The starting design is an 87-residue minibinder whose three helices sit against a four helix bundle protein from Ferruginibacter sp.

Target sequence: MIEKNPLLKLSFEFSLLVLTYCDLLDQMHKYAISKQLVRAGTSVGANAMEAQNAESKADFIHKIKIAAKEADETQYWLALCEFASGYPDSVIVANKLTQLQKIINAILGTAKRKTPFSYFLSFFIF

Starting binder sequence: PSELEKLLLEQSKSLAQVAAAGLPFDPEQIKMIEVVLENKDRLTKTVDKMLEERAKTEEEKEEAKMIKIEVPEFIAHLEKELAKANQ

Predicted starting complex, target first:
Amino acid sequence: MIEKNPLLKLSFEFSLLVLTYCDLLDQMHKYAISKQLVRAGTSVGANAMEAQNAESKADFIHKIKIAAKEADETQYWLALCEFASGYPDSVIVANKLTQLQKIINAILGTAKRKTPFSYFLSFFIF
Amino acid sequence: PSELEKLLLEQSKSLAQVAAAGLPFDPEQIKMIEVVLENKDRLTKTVDKMLEERAKTEEEKEEAKMIKIEVPEFIAHLEKELAKANQ
């Protein structure tokens, strides 16, 4: 794992938090949500890692868009955990996801030129 | 590029992601800011050289102009954030 790459660092840390939270969900017999959360939550980092081996800028952005979709799905599952009765506290996991989504959206925002420093960030993206 | 230039580019890539995301810098990232700011002229020259070498089409040259505008804005942002961290 690249310690100095914020996308990879945050996505790996998020994946570890998801695994821990899902262990709690399993202990509480919340198997259906736990299964969805593990798959979607760890897929964010898996796609971010695949993007590091992209063959072009377009391929890189495509892989990051997939990571964004998995993060959105994970956000929905975590929202269910927050508002449903009897679920363990998810604040730490949800906060990490928000930080991860901000990095993902900044990278995707380079195509739209909406984020601060969008041109300078795009300089590094391939 | 030299080993210093490679380090400056790697650290600037990391810092730019965090800055663009609007996230606060952690202590390790503050150390990166110190290194980048100590070498900001070298960073600027390295970016300019790389843009000159790789911008071939008119679209790429226009993008290069915008990147050159954003480098000093990025440096100013890092200076502001370092000042906050040292208060």

All three binder helices meet the target's aromatic stretch from Phe117 to Phe124. Helix 1 and the following loop also reach target Pro6, Lys102 and Ile103. Every structure and effect on binding here comes from computation rather than experiment. Each round makes replacements in the baseline, the best binder so far.

## Round 1

Does L23Q with D26E weaken binding?

Prediction: Yes, greatly. In the binder's loop, Leu23 rests against target Gln99, Lys102 and Ile103, while Asp26 forms a salt bridge with target Lys9. Gln23 only grazes the target, and Glu26 finds no lasting partner. Either loss could be responsible.

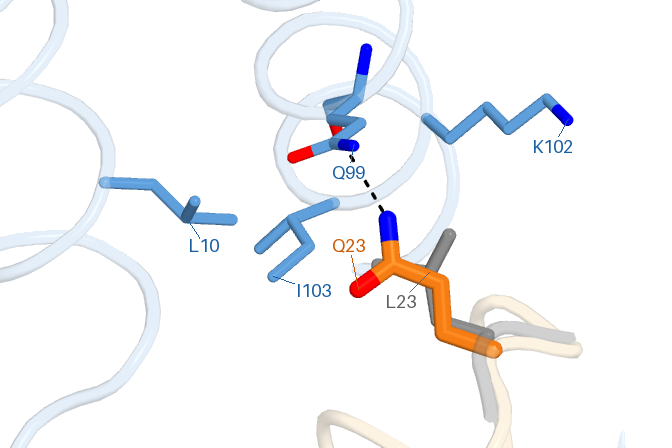
L23Q, with the old side chain in gray, the new one in orange, and target Leu10, Gln99, Lys102 and Ile103 in blue. Here and below, any dashes link polar atoms that lie close in one sampled model; some don't hold up in repeat predictions, and the text doesn't count them.

## Round 2

True or false: A16L would boost affinity for the target.

Prediction: True, affinity goes up. On binder helix 1, Ala16 touches only target Phe120, whereas Leu16 also reaches Phe117, Leu121 and Phe124. The larger hydrophobic side chain probably fills space among these residues, outweighing some contacts lost elsewhere. A16L joins the baseline.

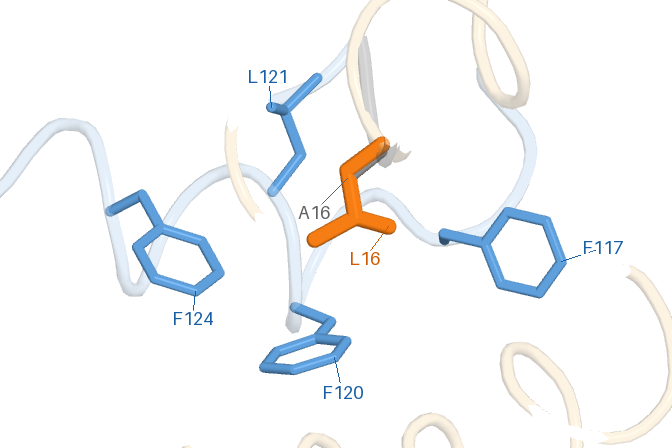
A16L among target Phe117, Phe120, Leu121 and Phe124.

## Round 3

Briefly: what does E70L do to binding?

Prediction: Impairs it severely. Glu70, on binder helix 3, hydrogen-bonds to the backbone of target Tyr119 and Phe120. Leucine lies against both, but its side chain cannot accept hydrogen bonds. Even this greasy stretch seems to need a polar partner for its backbone.

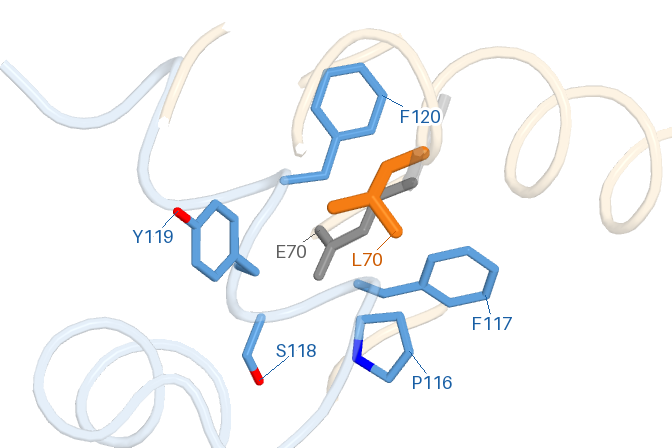
E70L beside target Pro116 through Phe120.

## Round 4

Does R54K with M66K strengthen or weaken the complex?

Prediction: Neither. On binder helix 2, Lys54 gives up the packing and backbone hydrogen bond that arginine makes with target Phe123. On helix 3, Lys66 keeps methionine's contact with target Tyr119 and adds a hydrogen bond to it. The effects may cancel, or both may be small. Neither replacement is kept.

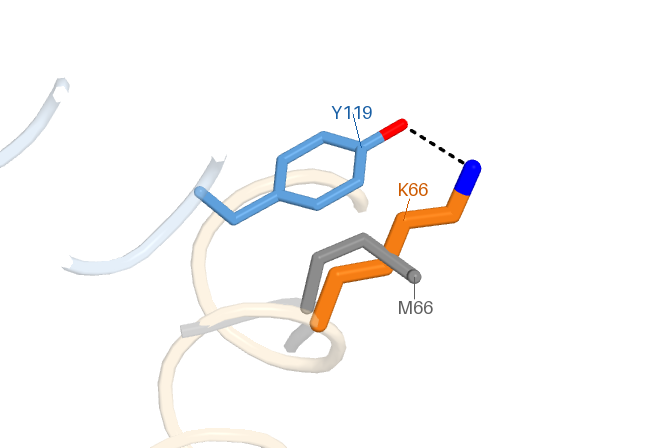
M66K beside target Tyr119.

## Round 5

Would K13E with M66L help or hurt the interaction?

Prediction: Hurt, badly. In the baseline, binder Lys13 lies against target Phe124, and binder Met66 against target Tyr119. The variant cannot be placed reliably on the target, so contacts cannot show whether the charge reversal or the branched leucine is at fault.

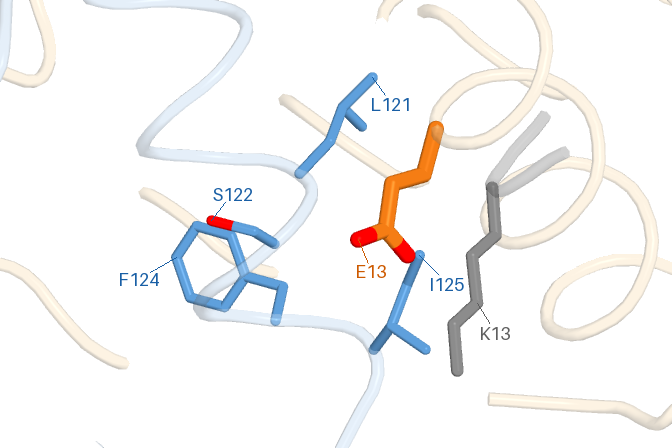
K13E with target Leu121, Ser122, Phe124 and Ile125.

## Round 6

Is binding preserved in the variant carrying K13Y and R42K?

Prediction: Preserved and improved. On binder helix 1, Tyr13 retains the contact with target Phe124 and adds Leu121, and nearby binder Gln17 gains a hydrogen bond to target Asn5. Position 42, on helix 2, has no stable target contact before or after. An aromatic ring meeting hydrophobic neighbors is the likelier cause, though it is not tested alone. Both replacements enter the baseline.

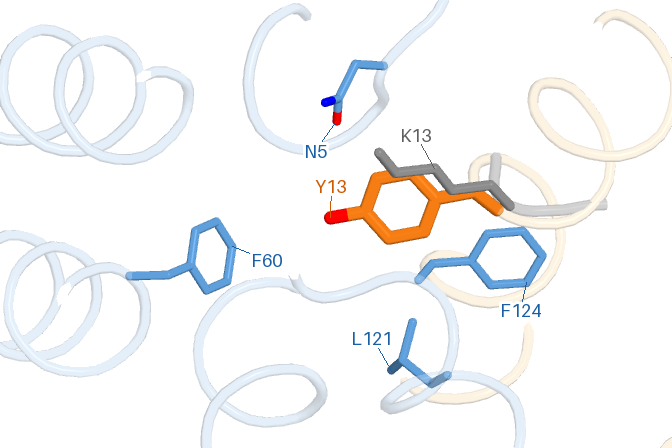
K13Y with target Asn5, Phe60, Leu121 and Phe124.

## Round 7

Does A21D with V47L weaken binding?

Prediction: Yes, sharply. Ala21, on binder helix 1, nestles against target Lys102 and Ile103, and aspartate loses that fit. On helix 2, Leu47 touches target Phe120 and Phe123 just as valine does. The binder shifts, and its Ser14 parts from target Lys4 and Pro6. A charge in a snug site, extra bulk at 47, or both may displace it.

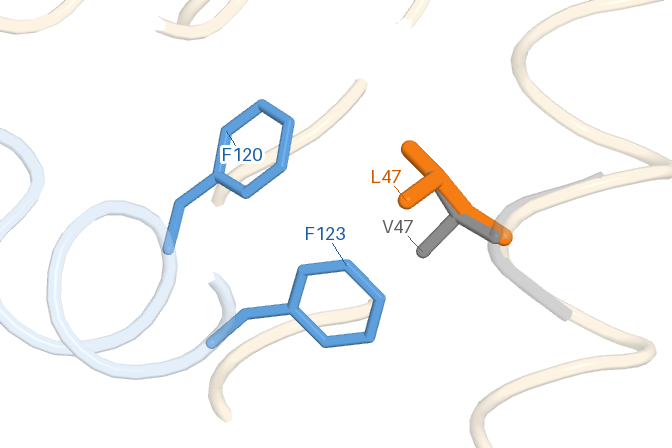
V47L near target Phe120 and Phe123, with the old binder laid onto the new pose.

## Round 8

True or false: Q11D with H77Y would boost affinity.

Prediction: True, affinity rises. On binder helix 1, Gln11 has no regular target partner, but Asp11 forms a salt bridge with target Lys4. On helix 3, Tyr77 leans on target Phe117 as histidine does. The charge pair, the larger ring or both could supply the gain, and both are carried forward.

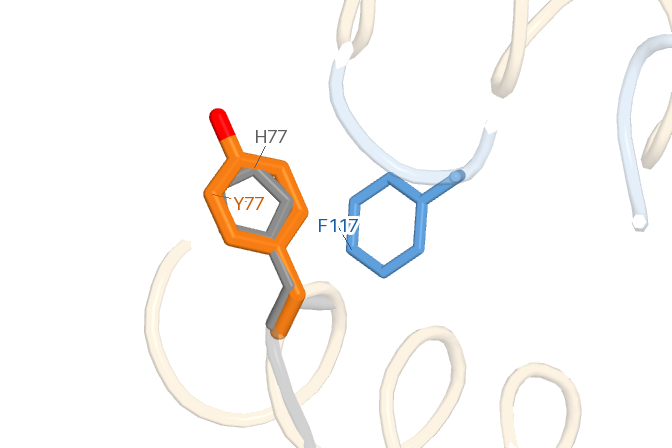
H77Y beside target Phe117.

## Round 9

Briefly: how does A21E with E63G affect binding?

Prediction: Impairs it greatly. Binder Glu21 still meets target Lys102 but trades Ile103 for Ala106. On binder helix 3, Gly63 loses glutamate's salt bridge with target Arg113, and glycine also tends to destabilize helices. The two effects cannot be separated here.

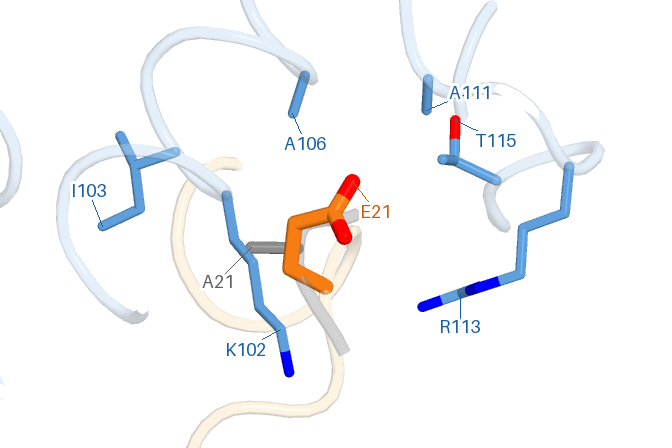
A21E with target residues including Lys102, Ile103 and Ala106.

## Round 10

Does R54M with E73V strengthen or weaken the complex?

Prediction: It does neither. Binder Met54 loses the backbone hydrogen bond to target Phe123 and hardly reaches that residue. On binder helix 3, Val73 settles against target Phe117, which glutamate only skims. As in round 4, Arg54 looks replaceable, although the accompanying change could mask a cost. The baseline stands.

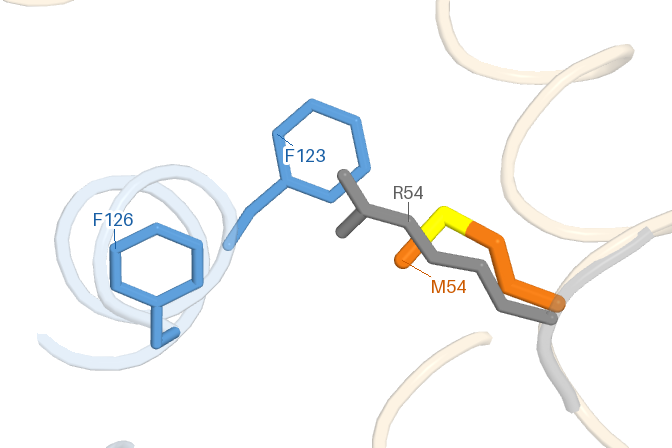
R54M near target Phe123 and Phe126.

## Round 11

Would D26R with Q29R help or hurt the interaction?

Prediction: Hurt, by a wide margin. In this baseline, the binder's loop residue Asp26 only brushes target Lys9, and Gln29 on helix 2 only brushes target Pro6. Added positive charge near target lysines might be repelled, but the variant has no dependable placement to confirm this.

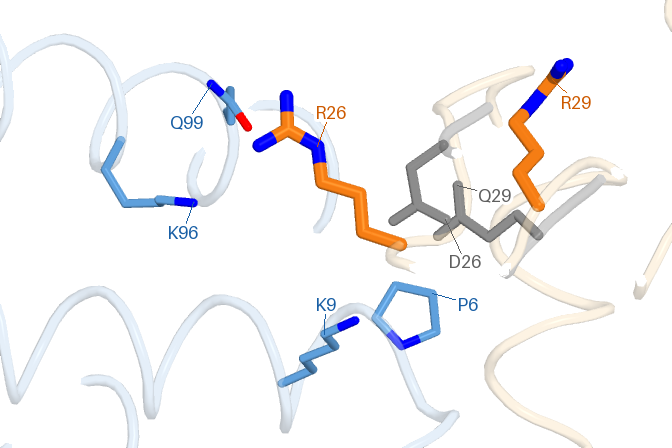
D26R and Q29R near target Pro6, Lys9, Lys96 and Gln99, with the variant laid onto the earlier design's pose.

## Round 12

Is binding preserved in the Y77D variant?

Prediction: No, it is much reduced. Binder Asp77 loses tyrosine's contact with target Phe117. The binder also moves, separating its Tyr13 from target Phe124 and its Leu16 from target Phe120. Histidine and tyrosine both offer Phe117 a ring, for which a short, charged side chain is apparently a poor substitute.

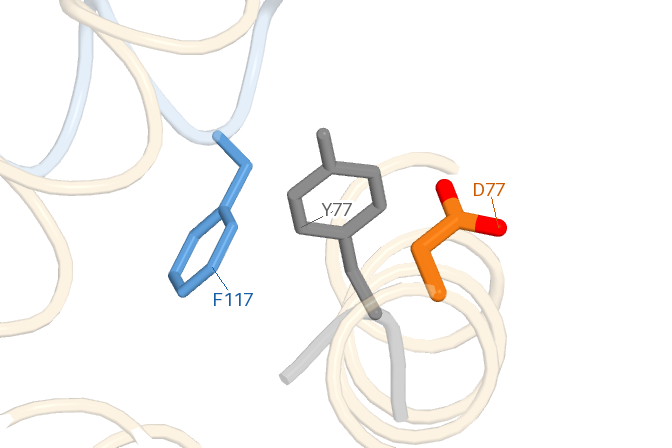
Y77D with target Phe117.

## Round 13

Does V47T with E70R weaken binding?

Prediction: Yes, severely. Binder Thr47 keeps target Phe123 but lets go of Phe120. Binder Arg70 touches only target Pro116, without glutamate's hydrogen bonds to the target backbone. Swapping an acceptor for a donor is a plausible cause given round 3, though the more polar threonine may contribute.

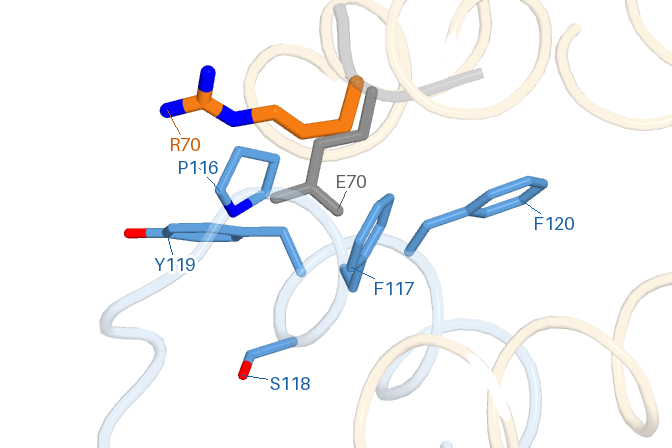
E70R beside target Pro116 through Phe120.

## Round 14

True or false: L23Y would boost affinity.

Prediction: False; affinity goes down. In the binder's loop, Tyr23 keeps leucine's contacts with target Gln99 and Lys102 but misses Ile103. Glutamine also misses it in round 1, suggesting that leucine's compact hydrophobic shape suits this spot.

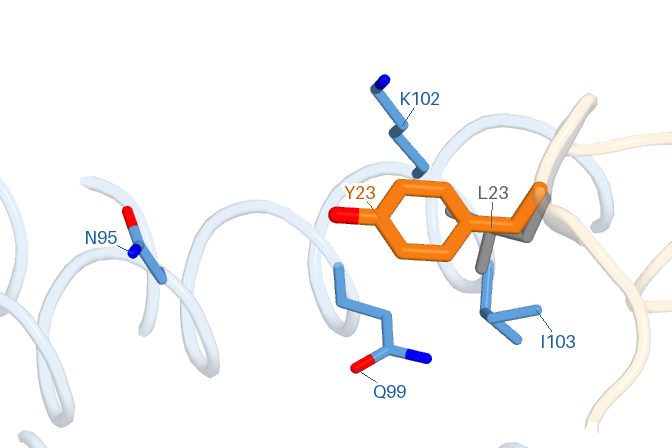
L23Y with target Asn95, Gln99, Lys102 and Ile103.

## Round 15

Briefly: what does E70L do to binding in the current baseline?

Prediction: Impairs it heavily, as in round 3. Binder Leu70 again touches target Pro116, Tyr119 and Phe120 while forfeiting the backbone hydrogen bonds. Binder Glu63 also loses its salt bridge with target Arg113. The intervening gains do not appear to make Glu70 dispensable.

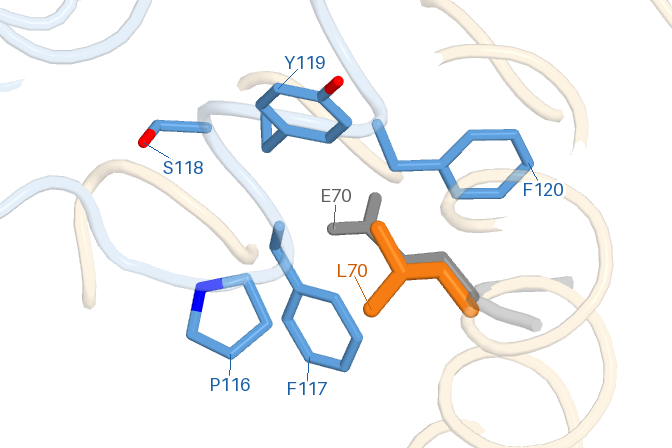
E70L with target Pro116, Phe117, Ser118, Tyr119 and Phe120.

## Round 16

Does D11L with E73M strengthen or weaken the complex?

Prediction: Weakens it drastically. In the baseline, binder Asp11 pairs with target Lys4, and binder Glu73 scarcely meets target Phe117. Leucine cannot form that salt bridge, but the variant's modelled position is too uncertain to explain so large a drop.

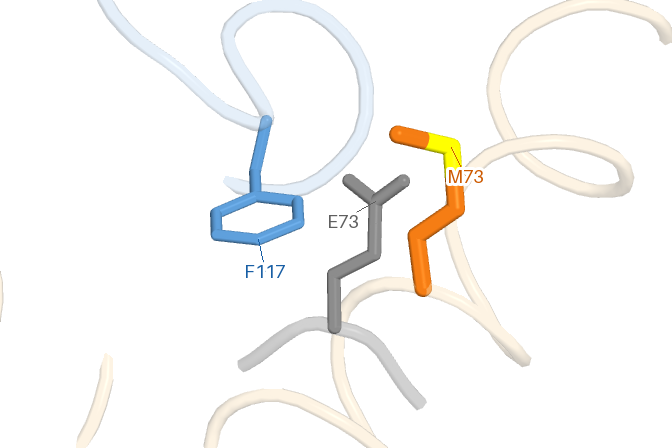
E73M with target Phe117.

## Round 17

Would Q17H help or hurt the interaction?

Prediction: Hurt, a great deal. Gln17, on binder helix 1, rests on target Pro6 and hydrogen-bonds to target Asn5 and the Leu7 backbone. Histidine keeps Pro6 and reaches target Ile103 and Ile107, but makes neither bond. Its rigid ring probably cannot reproduce the reach and geometry of glutamine's amide.

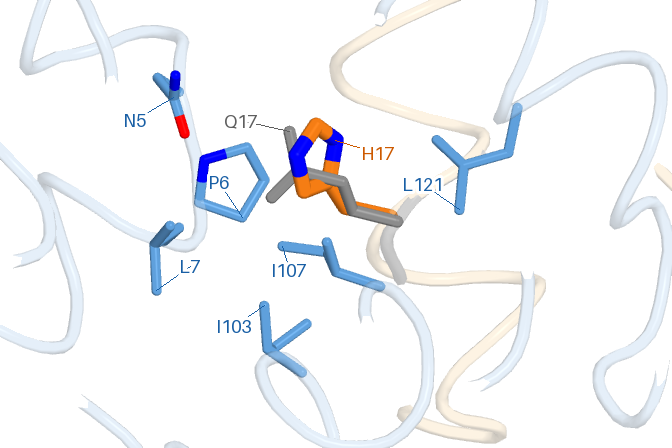
Q17H with target residues including Asn5, Pro6, Leu7, Ile103 and Ile107.

## Round 18

Is binding preserved in the variant carrying R54E and I67R?

Prediction: No, it is reduced. Binder Glu54 loses most of arginine's contact with target Phe123. On binder helix 3, Ile67 fits against target Tyr119, Phe120 and Phe123. Arg67 adds hydrogen bonds to target Ser122 and the Tyr119 backbone, but leaves Phe120 and approaches the positively charged target Arg113. Repulsion and lost packing may outweigh the new bonds, though neither replacement is isolated.

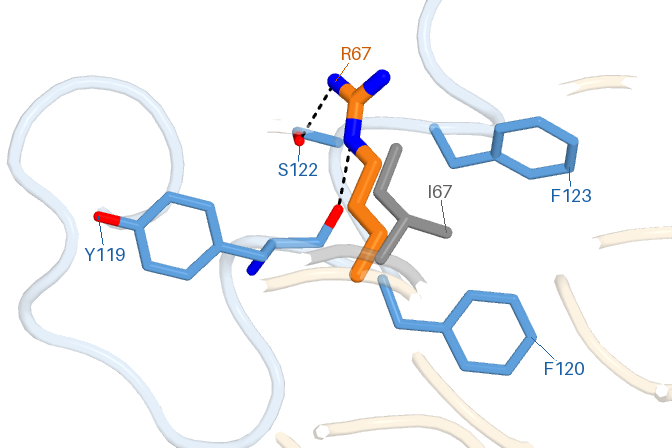
I67R among target Tyr119, Phe120, Ser122 and Phe123.

## The resulting design

The best design is the baseline from round 8, carrying Q11D, K13Y, A16L, R42K and H77Y. It is predicted to bind far better than the start, with a confidently modelled interface.

Final binder sequence: PSELEKLLLEDSYSLLQVAAAGLPFDPEQIKMIEVVLENKDKLTKTVDKMLEERAKTEEEKEEAKMIKIEVPEFIAYLEKELAKANQ

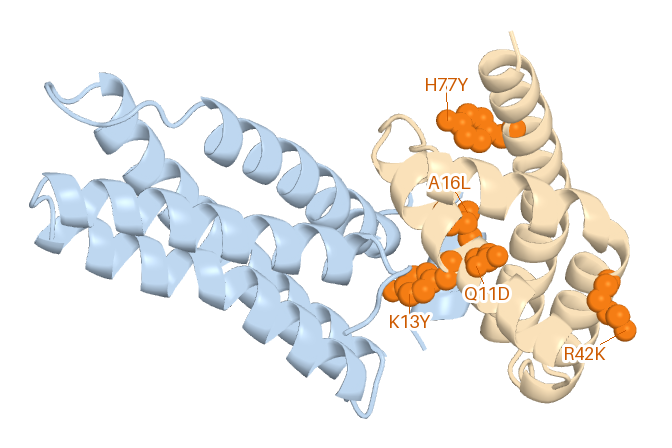
The whole final complex, with the target in pale blue, the binder in pale orange and side chains that differ from the start as orange spheres.

## What this target wants

The predictions favor hydrophobic cover for the target's Phe117 to Phe124 stretch. On the binder, that means leucine at 16, a ring at 77 and probably tyrosine at 13, alongside Val47, Ile67 and Phe74. Against target Ile103, they favor binder Leu23 and probably a small residue at 21.

They also favor precise polar partners: binder Glu70 for the backbone of target Tyr119 and Phe120, and binder Gln17 for target Asn5 and Leu7. Salt bridges from binder Asp11 and Glu63 to target Lys4 and Arg113 may help, though they are only tested in paired replacements. Binder position 54 looks more tolerant.

The predictions argue against trading the hydrogen bonds at binder positions 17 and 70 for packing, and against Asp77 or Tyr23. Less certainly, they disfavor acidic residues at binder positions 13 and 21, and arginine at 26, 29, 67 or 70.